Scientist: The target is a cyclic nucleotide-binding protein from Pseudomonadota, and the site is a helical surface of mostly nonpolar side chains with a few charges among them. How does a binder cover the greasy parts while accommodating those charges? We start with a 92-residue minibinder.

Target: MSERFDFTKMFRGDEEVRALKAGDVLFREGDPGDLMYVVKSGDMEIMVRNHVLEQAGPGCIVGELALVDNSPRSATVTAVTDCEVIPIDRRGFTFMIQNTPFFALHVMGVLADRLRGMNVRPLAD

Starting binder: SKKPTLSHIDILIELLKKFLKIKTLKELQKFHEKLMKYLYKVADEKTLKFINKFEKKFKRDVKIVSFEKLKKQLFDFIFEIFLIFFKIVKNQ

Computed backbone of the complex, before any changes:
């Protein structure tokens, strides 16, 4: 992808915001979840089985997969700095898909990457 | 029996990327025609019933609803097809 979409542009600034301190865990791998989050400020870290998979800064999305297939959280997301996140429920997720095609592309790309990863993850020693 | 693959999912993502650049009704109708030809080749029988219902609706609506509403309808359809394919491949 040569273009990156800033998902905070979908919001007018009056949204409910959840504050996190550096080191706080937003959610852990295996937890049930019914919310996704947009990072408004700060930097977060995405880990799977204690390996850093990805970092997420302002404009990024985390937790969206639980809303697609009702699966447990597939990763642990931790604040690296003080962060603000916008929590989005299933109705908000559906609205974003229907009204923001770049969000849909992001979700599709993440899901496809998950399918690729299912066949190449070795067992840990 | 036909099963969608990860390659079919990658193709849908590329099709959606091209779809987003469409700016005219003529382009949208041409894309719809190509999309339907592709889907008729790769989809299973249950999904084909859903595809057929959408194709009939789109052909009627092309004469009576705005370009933006048509584009949104086709967008929603592409995303729904993607979810169907994703669930099938995930469960293989």
């Amino acid at each position: 992808m040569s273009e990156r979409f800033d998902f905070t542009k979908m919001f007018r600034g009056d949204e409910e915001v959840r504050a996190l301190k550096a080191g706080d865990v937003l959610f852990r791998e295996g937890d049930p979840g019914d919310l996704m989050y947009v990072v408004k400020s700060g930097d977060m870290e995405i880990m799977v089985r204690n390996h850093v998979l990805e970092q997420a800064g302002p404009g990024c999305i985390v937790g969206e997969l639980a809303l697609v297939d009702n699966s447990p959280r597939s990763a642990t997301v931790t604040a690296v700095t003080d962060c603000e996140v916008i929590p989005i429920d299933r109705r908000g997720f559906t609205f974003m898909i229907q009204n923001t095609p770049f969000f849909a592309l992001h979700v599709m790309g993440v899901l496809a990457d998950r399918l690729r990863g299912m066949n190449v993850r070795p067992l840990a020693d | 029996s036909k099963k969608p693959t990860l390659s079919h999912i990658d193709i849908l993502i590329e099709l959606l990327k091209k779809f987003l650049k469409i700016k005219t009704l003529k382009e949208l109708q041409k894309f719809h025609e190509k999309l339907m030809k592709y889907l008729y080749k790769v989809a299973d029988e249950k999904t084909l019933k859903f595809i057929n219902k959408f194709e009939k609706k789109f052909k009627r609506d092309v004469k009576i609803v705005s370009f933006e509403k048509l584009k949104k309808q086709l967008f929603d359809f592409i995303f729904e097809i993607f979810l169907i394919f994703f669930k099938i491949v995930k469960n293989q």

Colleague: It meets that surface with helices 1 and 4. None of these binders has been made or tested, so structures and binding effects alike are predictions.

Scientist: Where does the candidate with E80->P, in helix 4, stand against the start?

Colleague: Ahead in predicted binding, so it becomes the template, the design we build on. Neither residue has a steady target contact. Elsewhere, binder L20 gains the target's F102, and binder K90 gains its L65 and L115. Proline may adjust the helix, but that is an inference.

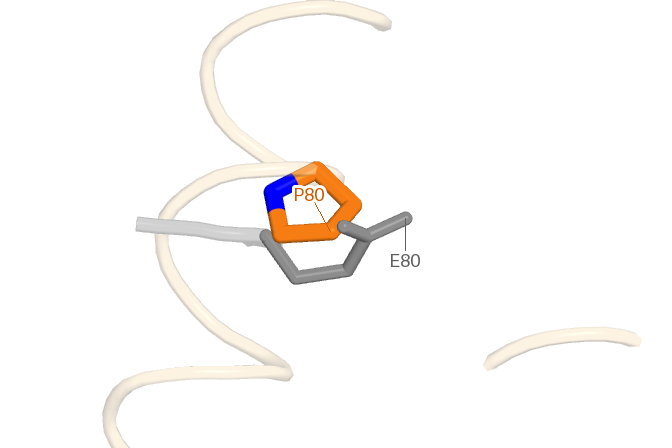
E80->P, old side chain gray and new orange, with no target residue, otherwise blue, near enough to draw. The close-ups each come from a single predicted structure, whose polar contacts are dashed; a bond that most other predictions lack is treated as absent in the text.

Scientist: Is the candidate with L20->A, in helix 1, a better binder?

Colleague: No, it is predicted to be far poorer. Leucine rests against the target's P101, F102 and L105, whereas alanine holds no steady contact. A lone methyl group seems too short to cover this nonpolar patch.

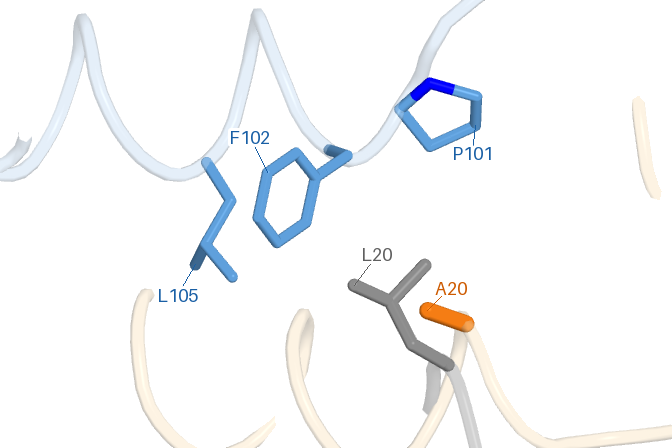
L20->A beside target P101, F102 and L105.

Scientist: Does I9->L, also in helix 1, gain affinity?

Colleague: Yes, predicted affinity improves, and the change joins the template. Both isomers only graze the target's A112 and L115, so contacts don't explain it. Leucine's greater preference for helices might contribute.

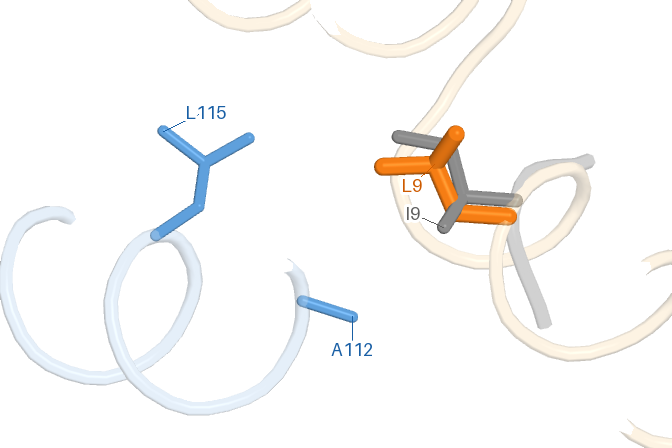
I9->L beside target A112 and L115.

Scientist: Where does L20->M stand?

Colleague: About level with the template in modelled binding, so leucine stays. Here leucine touches the target's P101 and L105, and methionine adds F102. A flexible nonpolar chain apparently does the same job without doing it better.

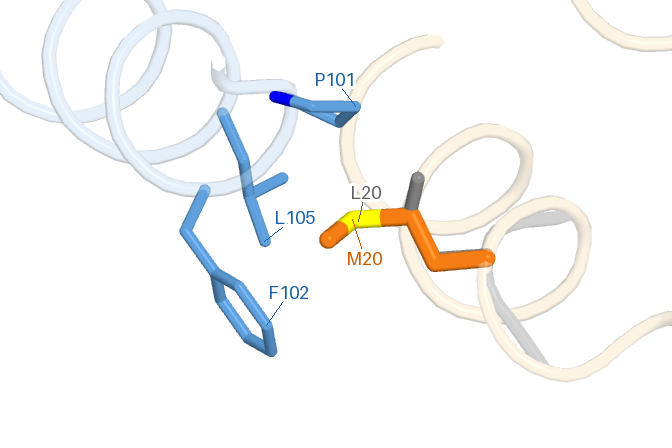
L20->M with target P101, F102 and L105.

Scientist: Does I13->K, in helix 1, make a better binder?

Colleague: No, a poorer one, by prediction. Isoleucine lies against the target's M108; lysine keeps that contact and adds the neighboring G109. Binder L16 gains target A104, while binder K90 loses target L65. The likely cost is bringing a charge onto a nonpolar surface without a partner.

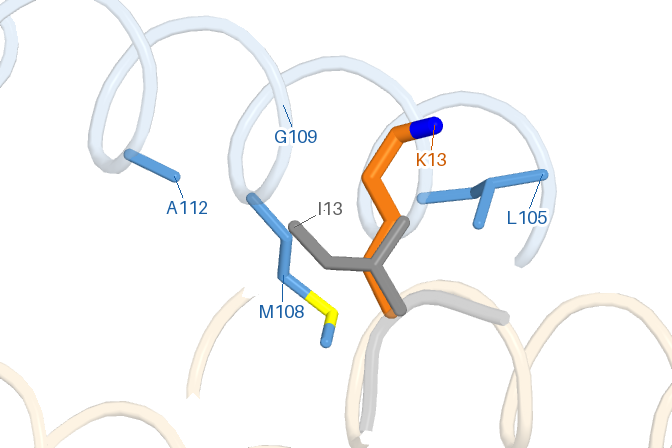
I13->K with target L105, M108, G109 and A112.

Scientist: Is E33->K, in helix 2, a gain in affinity?

Colleague: No, computed affinity is essentially unchanged, and we keep glutamate. Neither side chain steadily touches the target, which may be why reversing the charge matters so little.

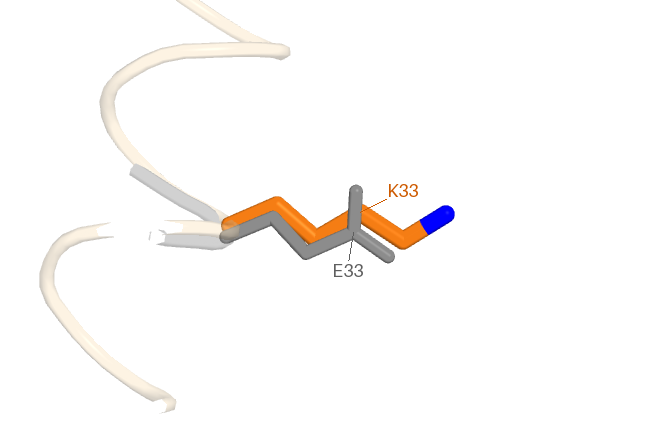
E33->K, with no target residue close enough to draw.

Scientist: How does L6->Y, in helix 1, compare with the template?

Colleague: Roughly level in predicted binding, so it isn't adopted. Both residues lean on the target's L115 and R116. There seems to be room for a ring, but no reward for one.

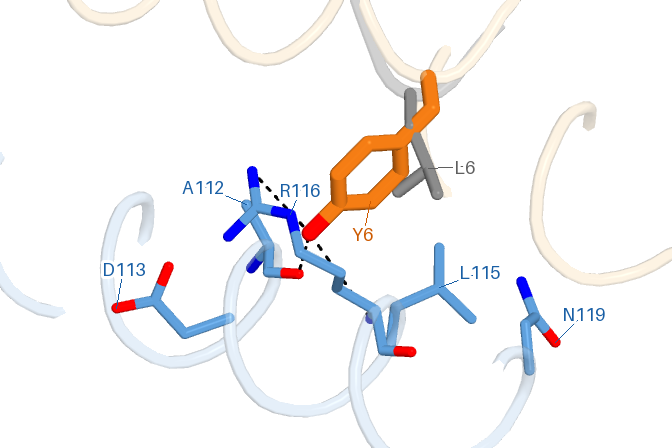
L6->Y near target A112, L115, R116 and N119.

Scientist: Is the candidate with F82->V, in helix 4, a better binder?

Colleague: No, it is expected to bind far more weakly. Phenylalanine spans the target's M108 and L111, while valine reaches only M108. Binder L16 also loses target M108. The short, branched side chain probably leaves a gap where the ring sat.

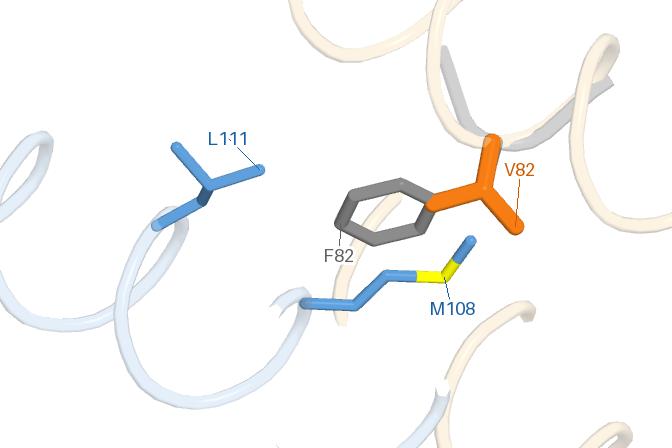
F82->V beside target M108 and L111.

Scientist: Does N52->S, in helix 3, raise affinity?

Colleague: No, predicted affinity stays about the same, and asparagine remains. This exchanges one small polar residue for another, neither in lasting contact with the target.

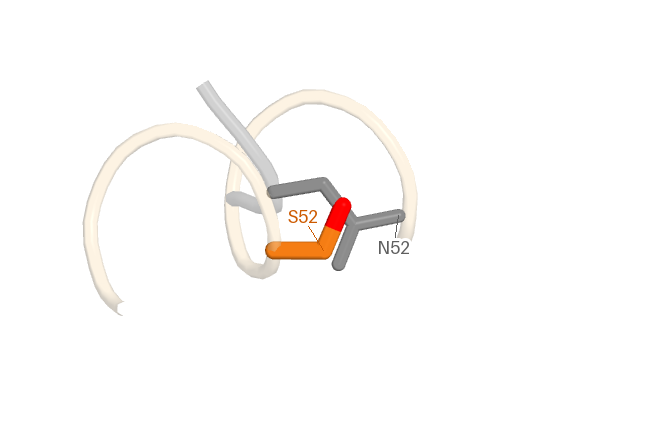
N52->S, with no target residue within drawing distance.

Scientist: Where does a candidate combining L16->A in helix 1 and I88->Q in helix 4 stand?

Colleague: Ahead in computed binding, and both changes enter the template. Leucine sits against the target's L105 and M108, which alanine merely brushes. Position 88 has no steady target contact either way, but binder F79 gains target V107. A smaller residue might let the helices settle differently, though neither change can be credited alone.

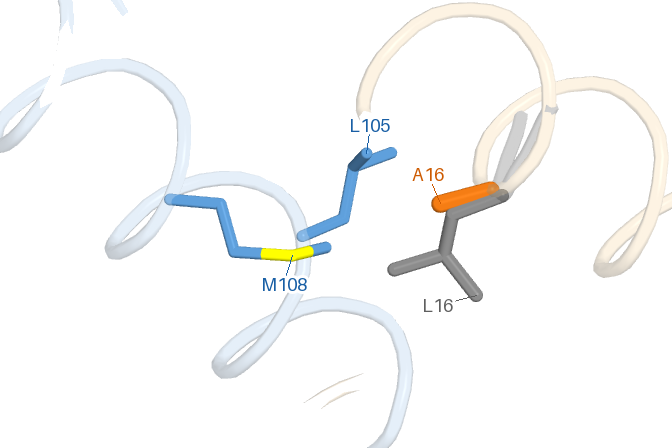
L16->A beside target L105 and M108.

Scientist: Do L20->K and, in helix 4, F79->V together make a better binder?

Colleague: No, the prediction is a much poorer one. Lysine keeps the target's F102 but gives up P101 and L105. Valine loses the ring's contacts with target I97, V107 and M108, and only skims A104. Both changes strip away nonpolar packing, so the blame can't be divided.

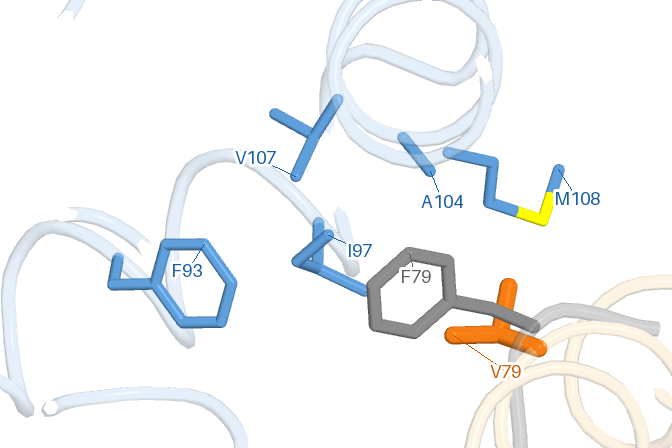
F79->V among target I97, A104, V107 and M108.

Scientist: Does D10->E with K17->Y, both in helix 1, gain affinity?

Colleague: No, the pair reduces predicted affinity. Either acid forms a salt bridge with the target's R116, and tyrosine, like lysine, touches its L105. Binder L6 even gains target A112. The contacts explain neither the decline nor which change causes it.

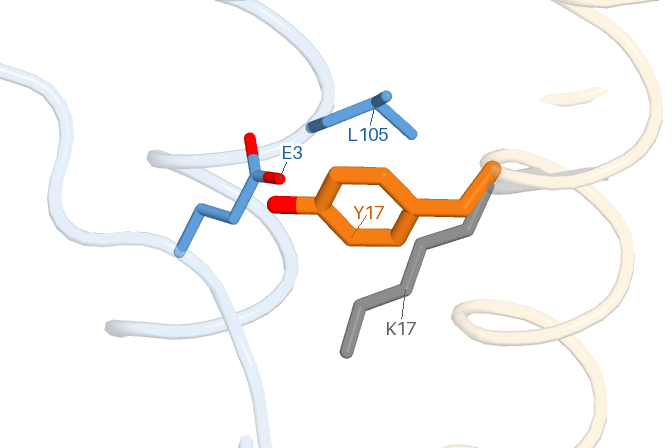
K17->Y with target E3 and L105.

Scientist: Where does F82->I stand against the template?

Colleague: Far behind in modelled binding. Like valine, isoleucine keeps the target's M108 and loses L111. Binder K72 also loses its hydrogen bond to the backbone of target Q98, and binder F75 and F79 lose target A104 and V107, respectively. Being nonpolar appears insufficient here without the ring's reach and shape.

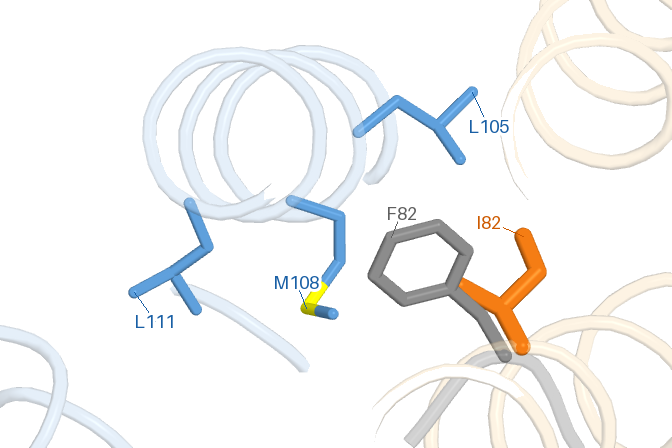
F82->I with target L105, M108 and L111.

Scientist: Is the K17->E candidate a better binder?

Colleague: No, it is predicted to be on par, so lysine stays. Glutamate retains the contact with the target's L105 and adds its M1. The sign of the charge seems unimportant here.

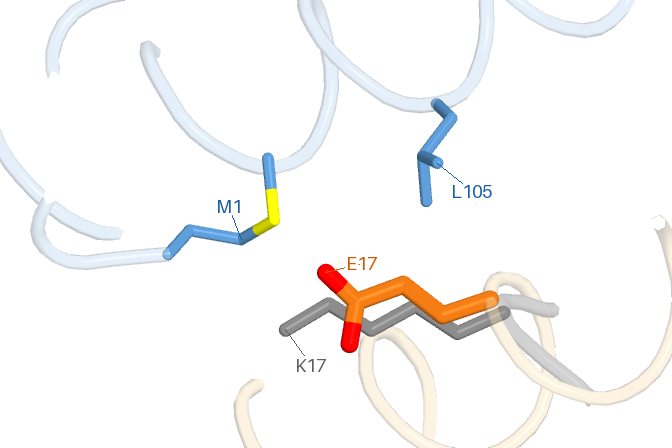
K17->E beside target M1 and L105.

Scientist: Does F79->N improve affinity?

Colleague: No, computed affinity falls sharply. Of the target's I97, V107 and M108, asparagine keeps only M108. Binder K17, L20 and K90 also lose target L105, P101 and L115, respectively. A small polar amide probably suits this greasy patch badly, loosening both helices.

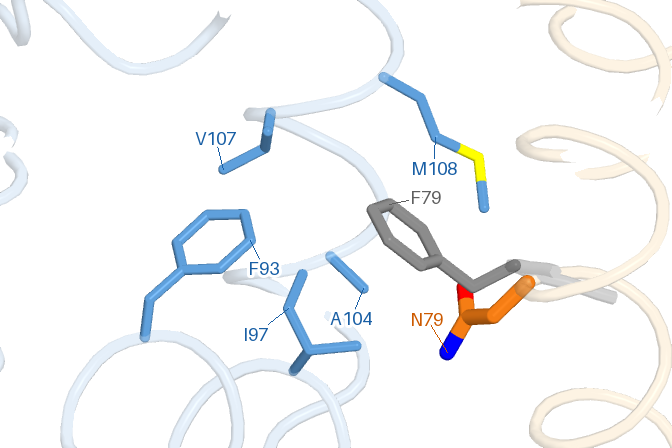
F79->N among target F93, I97, V107 and M108.

Scientist: Where does L9->I combined with F79->I stand?

Colleague: Behind the template in predicted binding. Position 9 still just grazes the target's A112 and L115. Isoleucine at 79 keeps target I97 but loses V107 and M108, while binder F86 and K90 gain packing against target V68 and D69, respectively. Losing the ring may hurt, but this candidate also undoes the favorable I9->L.

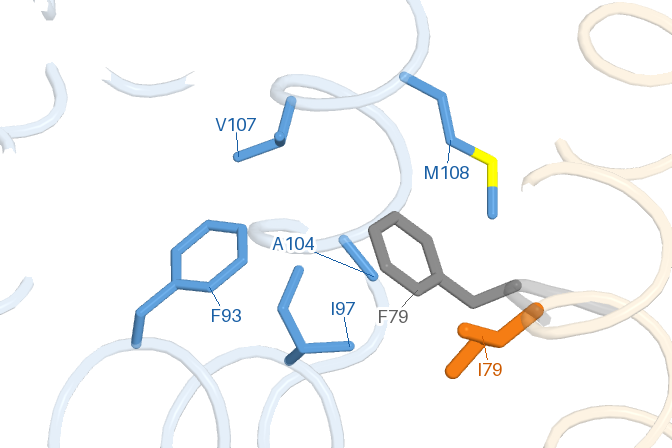
F79->I among target I97, A104, V107 and M108.

Scientist: Does L20->W, with V89->M in helix 4, give a better binder?

Colleague: No, it is expected to be poorer. Tryptophan meets the same target residues as leucine, P101, F102 and L105, and methionine, like valine, meets target L115. Binder K90 loses its contact with that L115. Extra bulk could disturb the fit, but neither change is isolated.

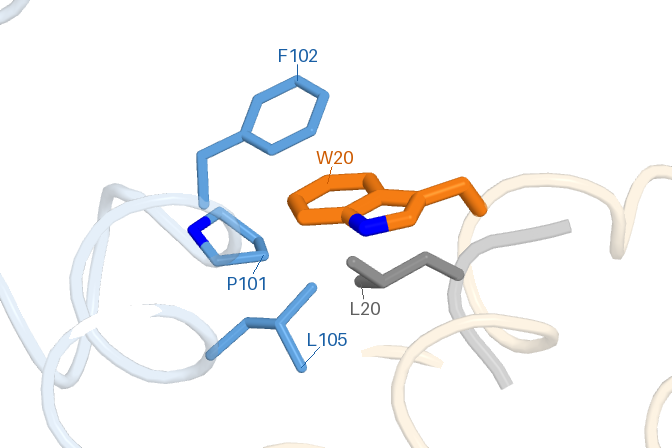
L20->W with target P101, F102 and L105.

Scientist: Which design is best overall?

Colleague: The template carrying I9->L, L16->A, E80->P and I88->Q. It is predicted to bind far better than the start, and its interface is modelled with confidence.

Final binder: SKKPTLSHLDILIELAKKFLKIKTLKELQKFHEKLMKYLYKVADEKTLKFINKFEKKFKRDVKIVSFEKLKKQLFDFIFPIFLIFFKQVKNQ

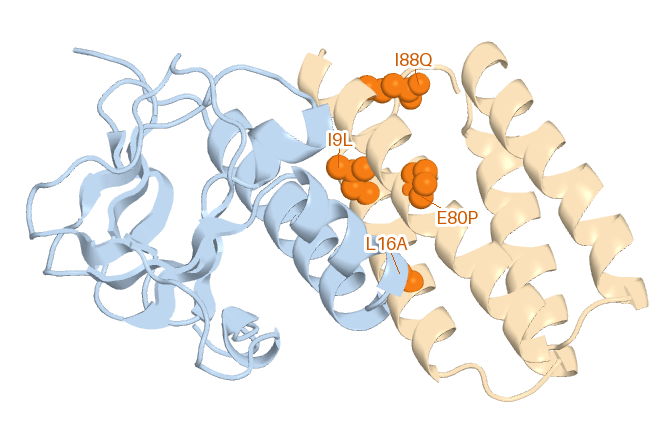
The final complex, target pale blue and binder pale orange, with side chains that differ from the start as orange spheres.

Scientist: So what does this target want from a binder?

Colleague: The predictions favor a broad nonpolar face. They want phenylalanine at binder position 79, over the target's I97, V107 and M108, and at 82, over its M108 and L111. Position 20 needs a side chain like leucine or methionine to reach the target's P101, F102 and L105. At 13, against target M108, isoleucine is preferred to lysine.

Around that core, binder F75, L83, F86 and V89 extend the modelled packing, while binder D10 and K90 form salt bridges with target R116 and D69, though no candidate isolates their worth. Positions 6 and 17 tolerate some variation.

The predictions also favor leucine at 9, proline at 80, and alanine at 16 paired with glutamine at 88, all with little or no direct target contact. Avoid shrinking the side chains at 20, 79 and 82, or putting polar and charged groups into the nonpolar core, and don't assume that added bulk or an extra contact means stronger predicted binding.